Interviewer: The target is a class II aldolase/adducin N-terminal domain-containing protein.

Target sequence: MLSQFQAIGQALFTQGLVSPQGGNLSVKLGEHLVITHRGSALGSIQEGDLVETGICKNNRATPLASTELEVHRCIYKSTSALAVVHAHPPYAVALSFTEKEIVPRDVEGRALLARVPILSAGKEVKAAKLAERIARLLSECRVVLVRGHGSFAASQLLEEAYYYTVVLEQSCRLLYLLKALQVNPGVTTV

Starting minibinder sequence: MSEYKKKIKEIAESYGYKAEVIERGKARISVIVRDKNGKEVIDVNLSSSGEAFYVINNKPVKYSELSDEQKKMPDAIKEVYKKLVEKRRAESQ

Predicted complex (target, then binder):
Amino acid sequence: MLSQFQAIGQALFTQGLVSPQGGNLSVKLGEHLVITHRGSALGSIQEGDLVETGICKNNRATPLASTELEVHRCIYKSTSALAVVHAHPPYAVALSFTEKEIVPRDVEGRALLARVPILSAGKEVKAAKLAERIARLLSECRVVLVRGHGSFAASQLLEEAYYYTVVLEQSCRLLYLLKALQVNPGVTTV
Amino acid sequence: MSEYKKKIKEIAESYGYKAEVIERGKARISVIVRDKNGKEVIDVNLSSSGEAFYVINNKPVKYSELSDEQKKMPDAIKEVYKKLVEKRRAESQ
């Protein structure tokens, strides 16, 4: 388990998908989850950076978990996911300010992601309600983007959720480059 | 192993409390401090990198939110752990 978190966290950091203390990872274990510690650096995860707590119940370790624990809990309650990746892909976050959703134009993004919804967290939206909206969307898609914040990807394996995060950013990088070349983003035929 | 834990427990006892020290791998410890009735006073969570996270009533608390009186025991505990980390680094060179 630790080695899986280390490999994925290091890959996210090396690829610039998280800042030194940004992002969080979790896996589901029955009625519990293992999640990264608040303030942990995903690029250098150690044994003490993993916090086990209940999906529905708190324990003594709960206050040490990622500040986004409730999002992870909602996802596990509302979906069949066993792993969650939260990251801050720069191109995706940039497009989240200008787009209502991400519609990939690359073959891989179209096949794996299709459409990526973008959620806004207005000041009147409670954190618990935002977590429920993220989780509801992840029952129907592999990745959700929160405007100006980051992405949540969910799957059966941590590697798969990581992969969807990478594909999202690759799709968004292409969309950015097409806009820079003044190519109509919706056109795929010639 | 036991020397730094004994010092931490002695610090808590000097304030009228009991401490339990839990090692979380090589990089973190948790110091759970309770009063004589077993009620939690504060949890002091320390990393070898120098980070500290405080928990009161099962909620995270910032150092700046602690009163000057509340800071005394955690500050002493942190110093003991800091010296342990420094000693371990020197021995590994």

All structures and binding outcomes here are computed predictions, with nothing measured in an assay.

What does A27→S do in the binder's second strand?

Designer: It gives a better predicted binder and becomes the baseline, the design that further changes are made on and compared with. Alanine rests against target Q46, and so does serine. A small polar side chain may suit the neighbouring glutamine, but no new contact explains the gain.

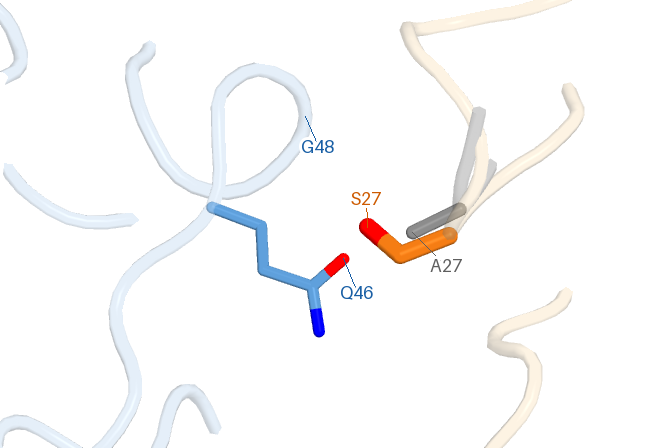
A27→S beside target Q46 and G48, with the old side chain gray, the new one orange and target residues blue. Each close-up shows one of several predicted models, with close polar atoms joined by dashes; the text follows the consensus of the predictions, so the two can differ.

Interviewer: And R28→S, next along that strand?

Designer: Predicted binding is much weaker, so arginine stays. R28 lies against target H37 and G48, hydrogen-bonds to the G48 backbone and forms a salt bridge with target D49. With serine, the binder cannot be placed reliably, probably because so short and neutral a side chain has neither the reach nor the charge for those jobs.

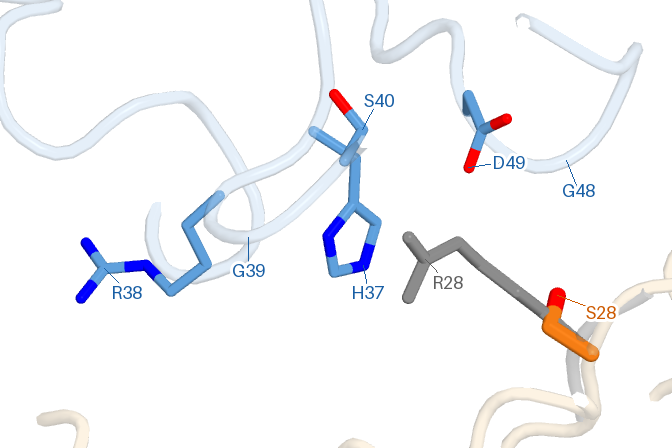
R28→S laid onto the baseline pose, near target H37, G48 and D49.

Interviewer: What about K59→Y, in a binder loop?

Designer: Predicted affinity decreases sharply, and lysine is kept. K59 has no steady contact with the target, yet tyrosine leaves the arrangement of the complex uncertain. The contacts don't explain this, though an aromatic ring might disturb the loop.

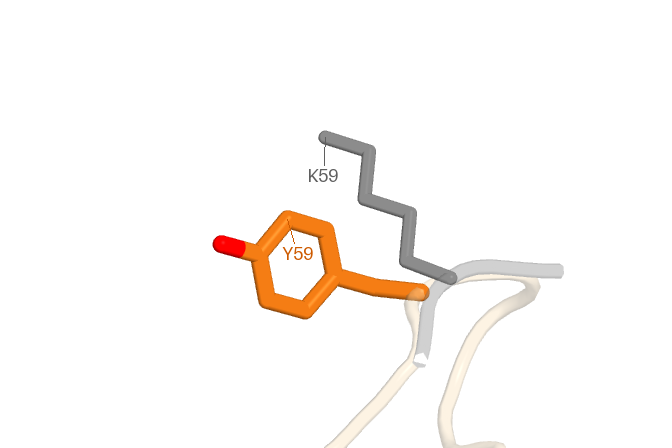
K59→Y laid onto the baseline pose, with no target residue close enough to draw.

Interviewer: How does E51→L fare in the fourth strand?

Designer: It is a far poorer predicted binder and is dropped. Glutamate hydrogen-bonds to target Q21, which a leucine side chain cannot do, and the variant has no dependable docking position. The cause could be the missing bond, the lost charge or a hydrophobic group in a polar spot.

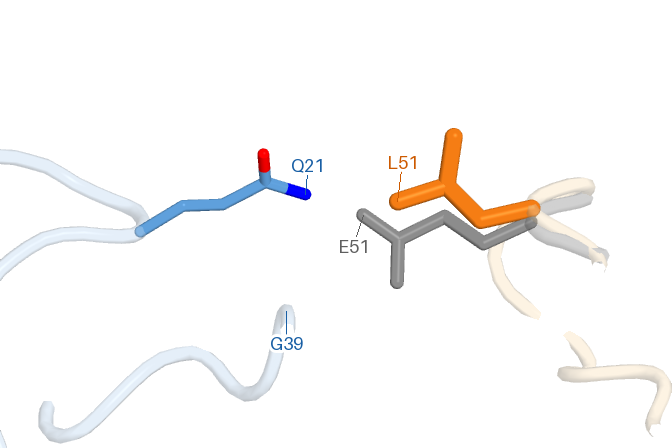
E51→L laid onto the baseline pose, near target Q21 and G39.

Interviewer: What happens with E40→D, in a loop?

Designer: Predicted binding is improved, and D40 joins S27 in the baseline. Both acids form a salt bridge with target R60. Aspartate is one carbon shorter, so it may hold the same pairing with less flexibility to give up.

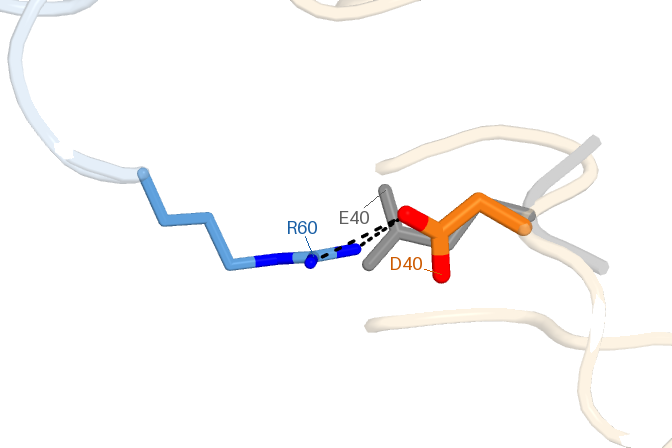
E40→D beside target R60.

Interviewer: What does N58→W do in the binder's loop?

Designer: Predicted binding is essentially unchanged, so the baseline keeps asparagine. Binder N58 only grazes target P63, whereas tryptophan lies against target N59 and R60. The added contact brings no clear benefit in this design.

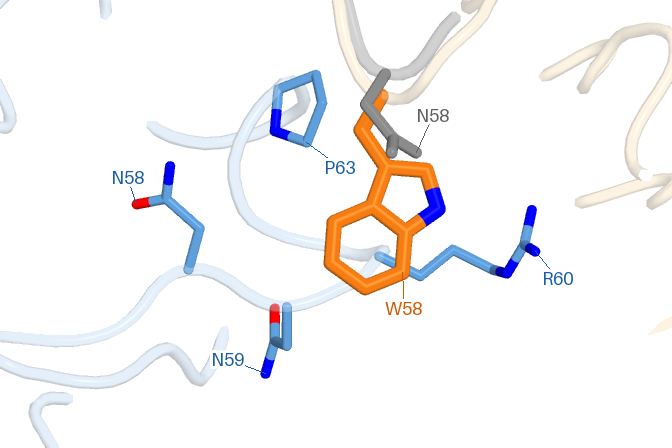
Binder N58→W near target N58, N59, R60 and P63.

Interviewer: And F53→S, in the fourth strand?

Designer: That variant is far inferior by the score, and phenylalanine remains. Its ring sits against target H37 and R38, while serine merely brushes target L64. Histidine and arginine both have flat groups that pair well with a ring, and serine probably leaves that surface uncovered.

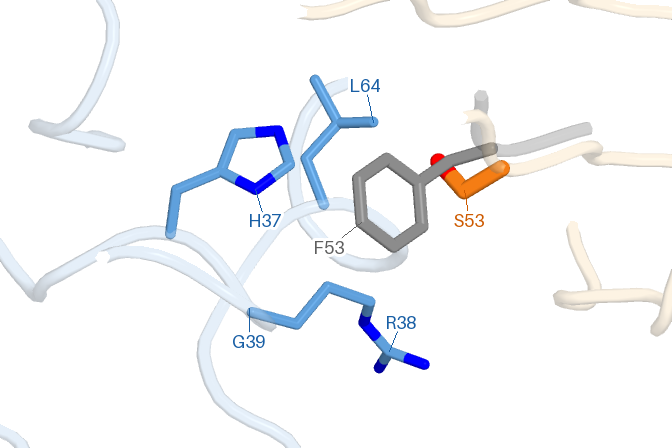
F53→S among target H37, R38, G39 and L64.

Interviewer: What comes of D43→S in the third strand?

Designer: Predicted binding is greatly reduced, so aspartate is retained. D43 forms a salt bridge with target R60, and serine makes no lasting contact. Binder D40 is still present, which suggests that it cannot make up for the loss of this second acid.

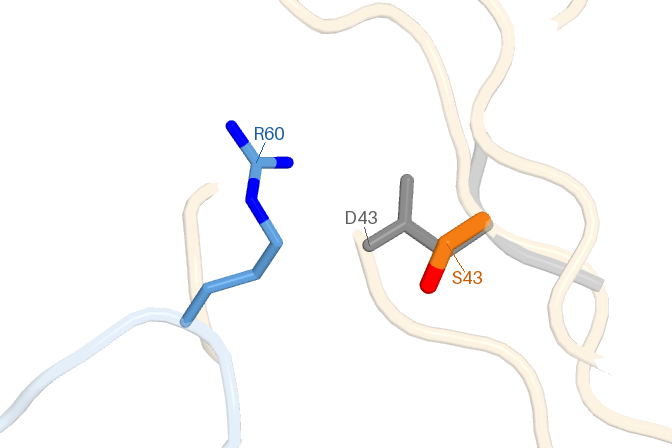
D43→S beside target R60.

Interviewer: How about P60→Q, in the binder's loop?

Designer: Predicted affinity decreases, and the change is set aside. Proline rests against target R38, and glutamine replaces that packing with a hydrogen bond to the same residue. Such a bond competes with water, so it may be worth less than the nonpolar contact it displaces.

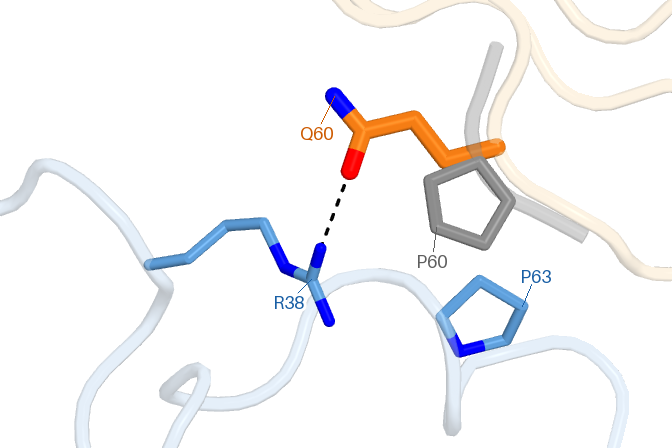
P60→Q near target R38 and P63.

Interviewer: And P60→W at the same position?

Designer: It is a poorer predicted binder than the baseline, which stays as it is. Tryptophan leans on target R38 just as proline does, so the contacts give no clear reason. Its large, rigid ring may be an awkward fit.

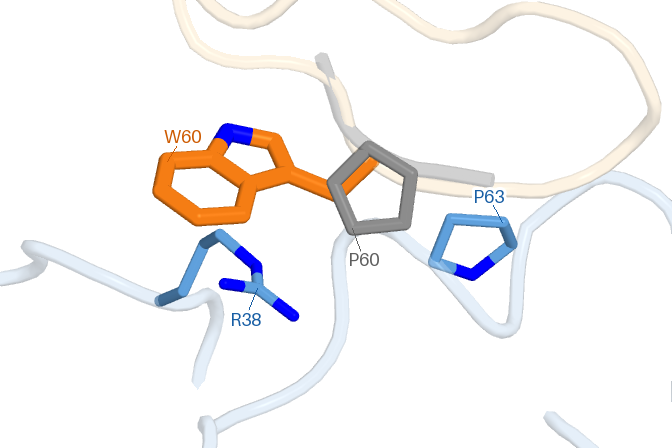
P60→W near target R38 and P63.

Interviewer: What does R34→W do in the second strand?

Designer: Predicted binding is far weaker, so R34 stays. This arginine sits close to target R60, and removing a like charge might seem helpful. With tryptophan, however, no trustworthy placement of the binder emerges. The ring may be too bulky, or arginine may support the binder's own structure.

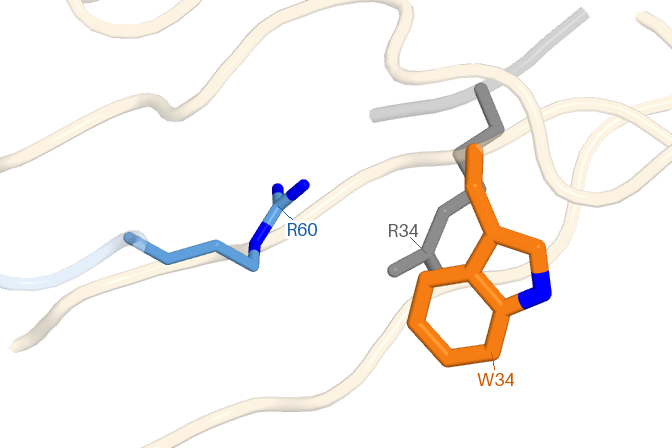
R34→W laid onto the baseline pose, beside target R60.

Interviewer: What about R24→T in the first strand?

Designer: Predicted binding is reduced, and arginine is kept. R24 hydrogen-bonds to the backbone of target L50 in the starting design, but in this baseline it only skims target G48. Threonine settles against target E47 and G48, so lost packing is not the explanation. A positive charge may simply suit the area around the acidic E47.

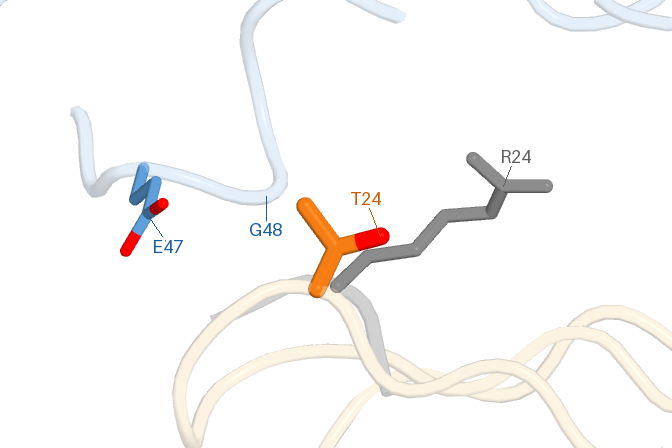
R24→T beside target E47 and G48.

Interviewer: How does P60→L fare in the loop?

Designer: Predicted affinity increases, and L60 enters the baseline. Leucine keeps proline's contact with target R38. Elsewhere, binder F53 gains contact with target L64, while binder E51 loses its hydrogen bond to target Q21, so that bond appears dispensable here. Taken with glutamine and tryptophan, this suggests that the position prefers a medium-sized aliphatic side chain.

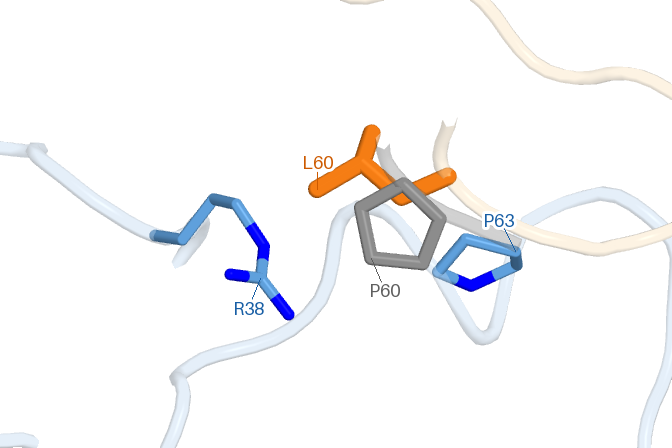
P60→L near target R38 and P63.

Interviewer: What does N58→W do on this baseline?

Designer: Predicted binding is stronger, and W58 is carried forward. The binder's asparagine has only glancing contact with target R60 and P63, while tryptophan spreads across target N58, N59 and R60. The one sequence difference from the earlier neutral comparison is P60→L, so leucine may let the loop present the ring more favorably. The value of a change can depend on its neighbours.

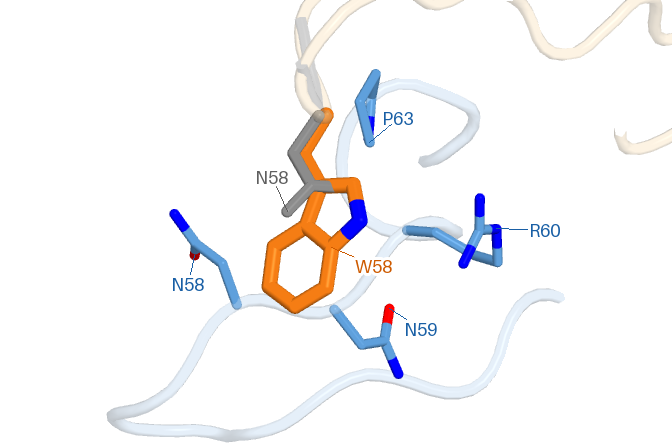
Binder N58→W beside target N58, N59, R60 and P63.

Interviewer: And I32→E, in the second strand?

Designer: It is inferior by the score, so isoleucine remains. Both side chains lie against target R60, and glutamate adds a salt bridge to it. But binder D40 and D43 already pair with that arginine, so another acid may crowd the negative charges. Isoleucine also generally suits a strand better.

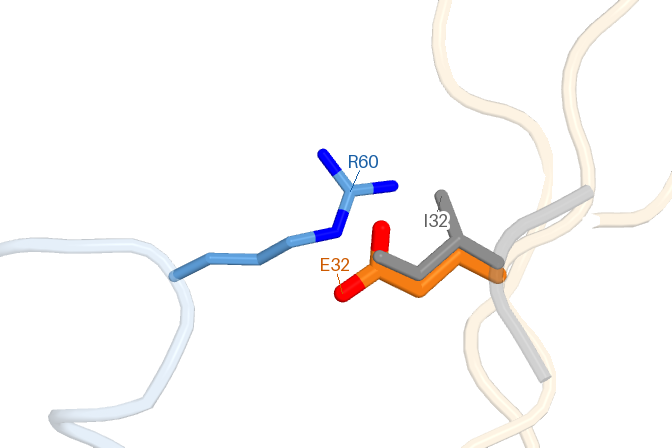
I32→E beside target R60.

Interviewer: What happens with K59→Q in the loop?

Designer: Predicted binding is about the same, and the baseline keeps lysine. Either residue makes only faint contact with target P63. The positive charge seems to matter little when the replacement is also flexible and polar.

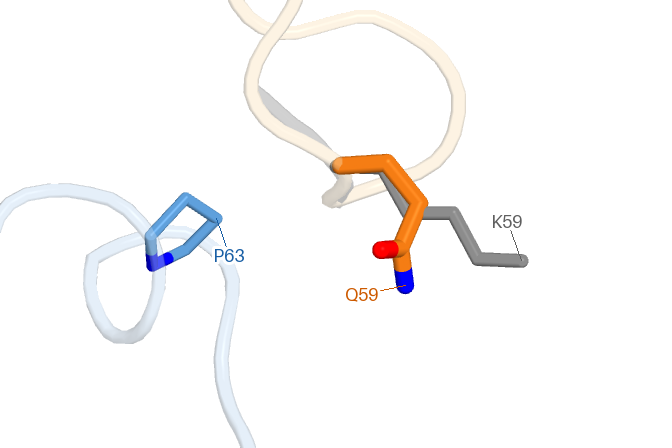
K59→Q near target P63.

Interviewer: How about N45→I in the third strand?

Designer: That gives a poorer predicted binder and is not kept. Asparagine and isoleucine both sit against target L64. A hydrophobic partner for leucine sounds suitable, and the contacts don't account for the loss. Isoleucine's branching near the backbone may fit less well.

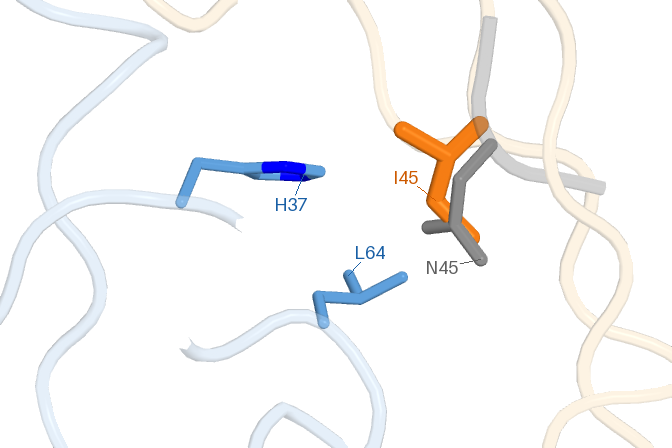
N45→I near target H37 and L64.

Interviewer: And K59→W in the loop?

Designer: Predicted binding is weaker, so lysine stays. Tryptophan, like lysine, scarcely reaches target P63, and its bulk adds no packing. With tyrosine unfavorable on an earlier baseline and glutamine neutral, this position seems to prefer flexible polar side chains to aromatic ones.

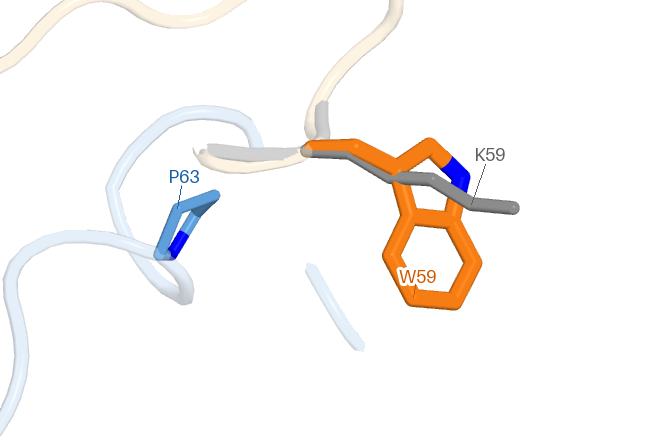
K59→W near target P63.

Interviewer: Which design comes out best overall?

Designer: The one carrying A27→S/E40→D/N58→W/P60→L. It is a far better predicted binder than the start, and its interface is modelled with confidence.

Final sequence: MSEYKKKIKEIAESYGYKAEVIERGKSRISVIVRDKNGKDVIDVNLSSSGEAFYVINWKLVKYSELSDEQKKMPDAIKEVYKKLVEKRRAESQ

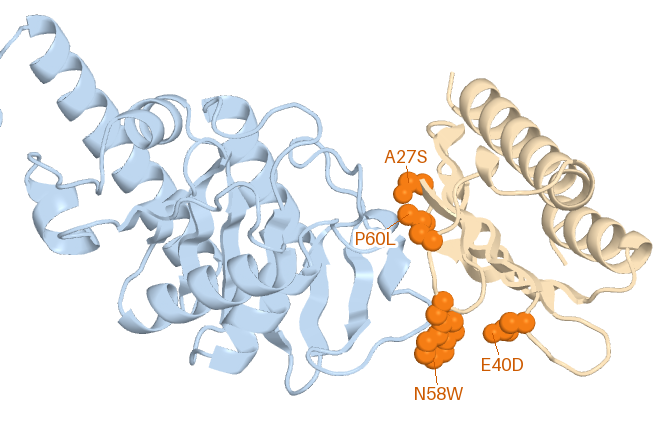
The whole final complex, with the target pale blue, the binder pale orange and the side chains that differ from the start as orange spheres.

Interviewer: So what does this target want from a binder?

Designer: The predictions favor surrounding target R60 with both charge and packing. Binder D40 and D43 supply the salt bridges, with the shorter acid preferred at position 40, while I32 and W58 supply nonpolar surface. That tryptophan also covers target N58 and N59, though its benefit appears only with binder L60 present.

Around target H37 and R38, they favor an aromatic ring at binder position 53, which also reaches target L64, and a medium-sized aliphatic residue at position 60. Binder position 28 calls for arginine's length and charge to engage target G48 and D49. Smaller binder residues complete the interface, with S27 against target Q46, N45 against target L64 and V55 against target P63, although no variant tests that valine.

The predictions argue against cutting binder R28, D43 or F53 down to serine, placing large aromatics at positions 34, 59 or 60, and adding another acid at position 32. They also prefer the polar R24, N45 and E51 to the less polar replacements tried. An extra hydrogen bond or salt bridge does not ensure stronger predicted binding, so each needs weighing against what the old side chain provides.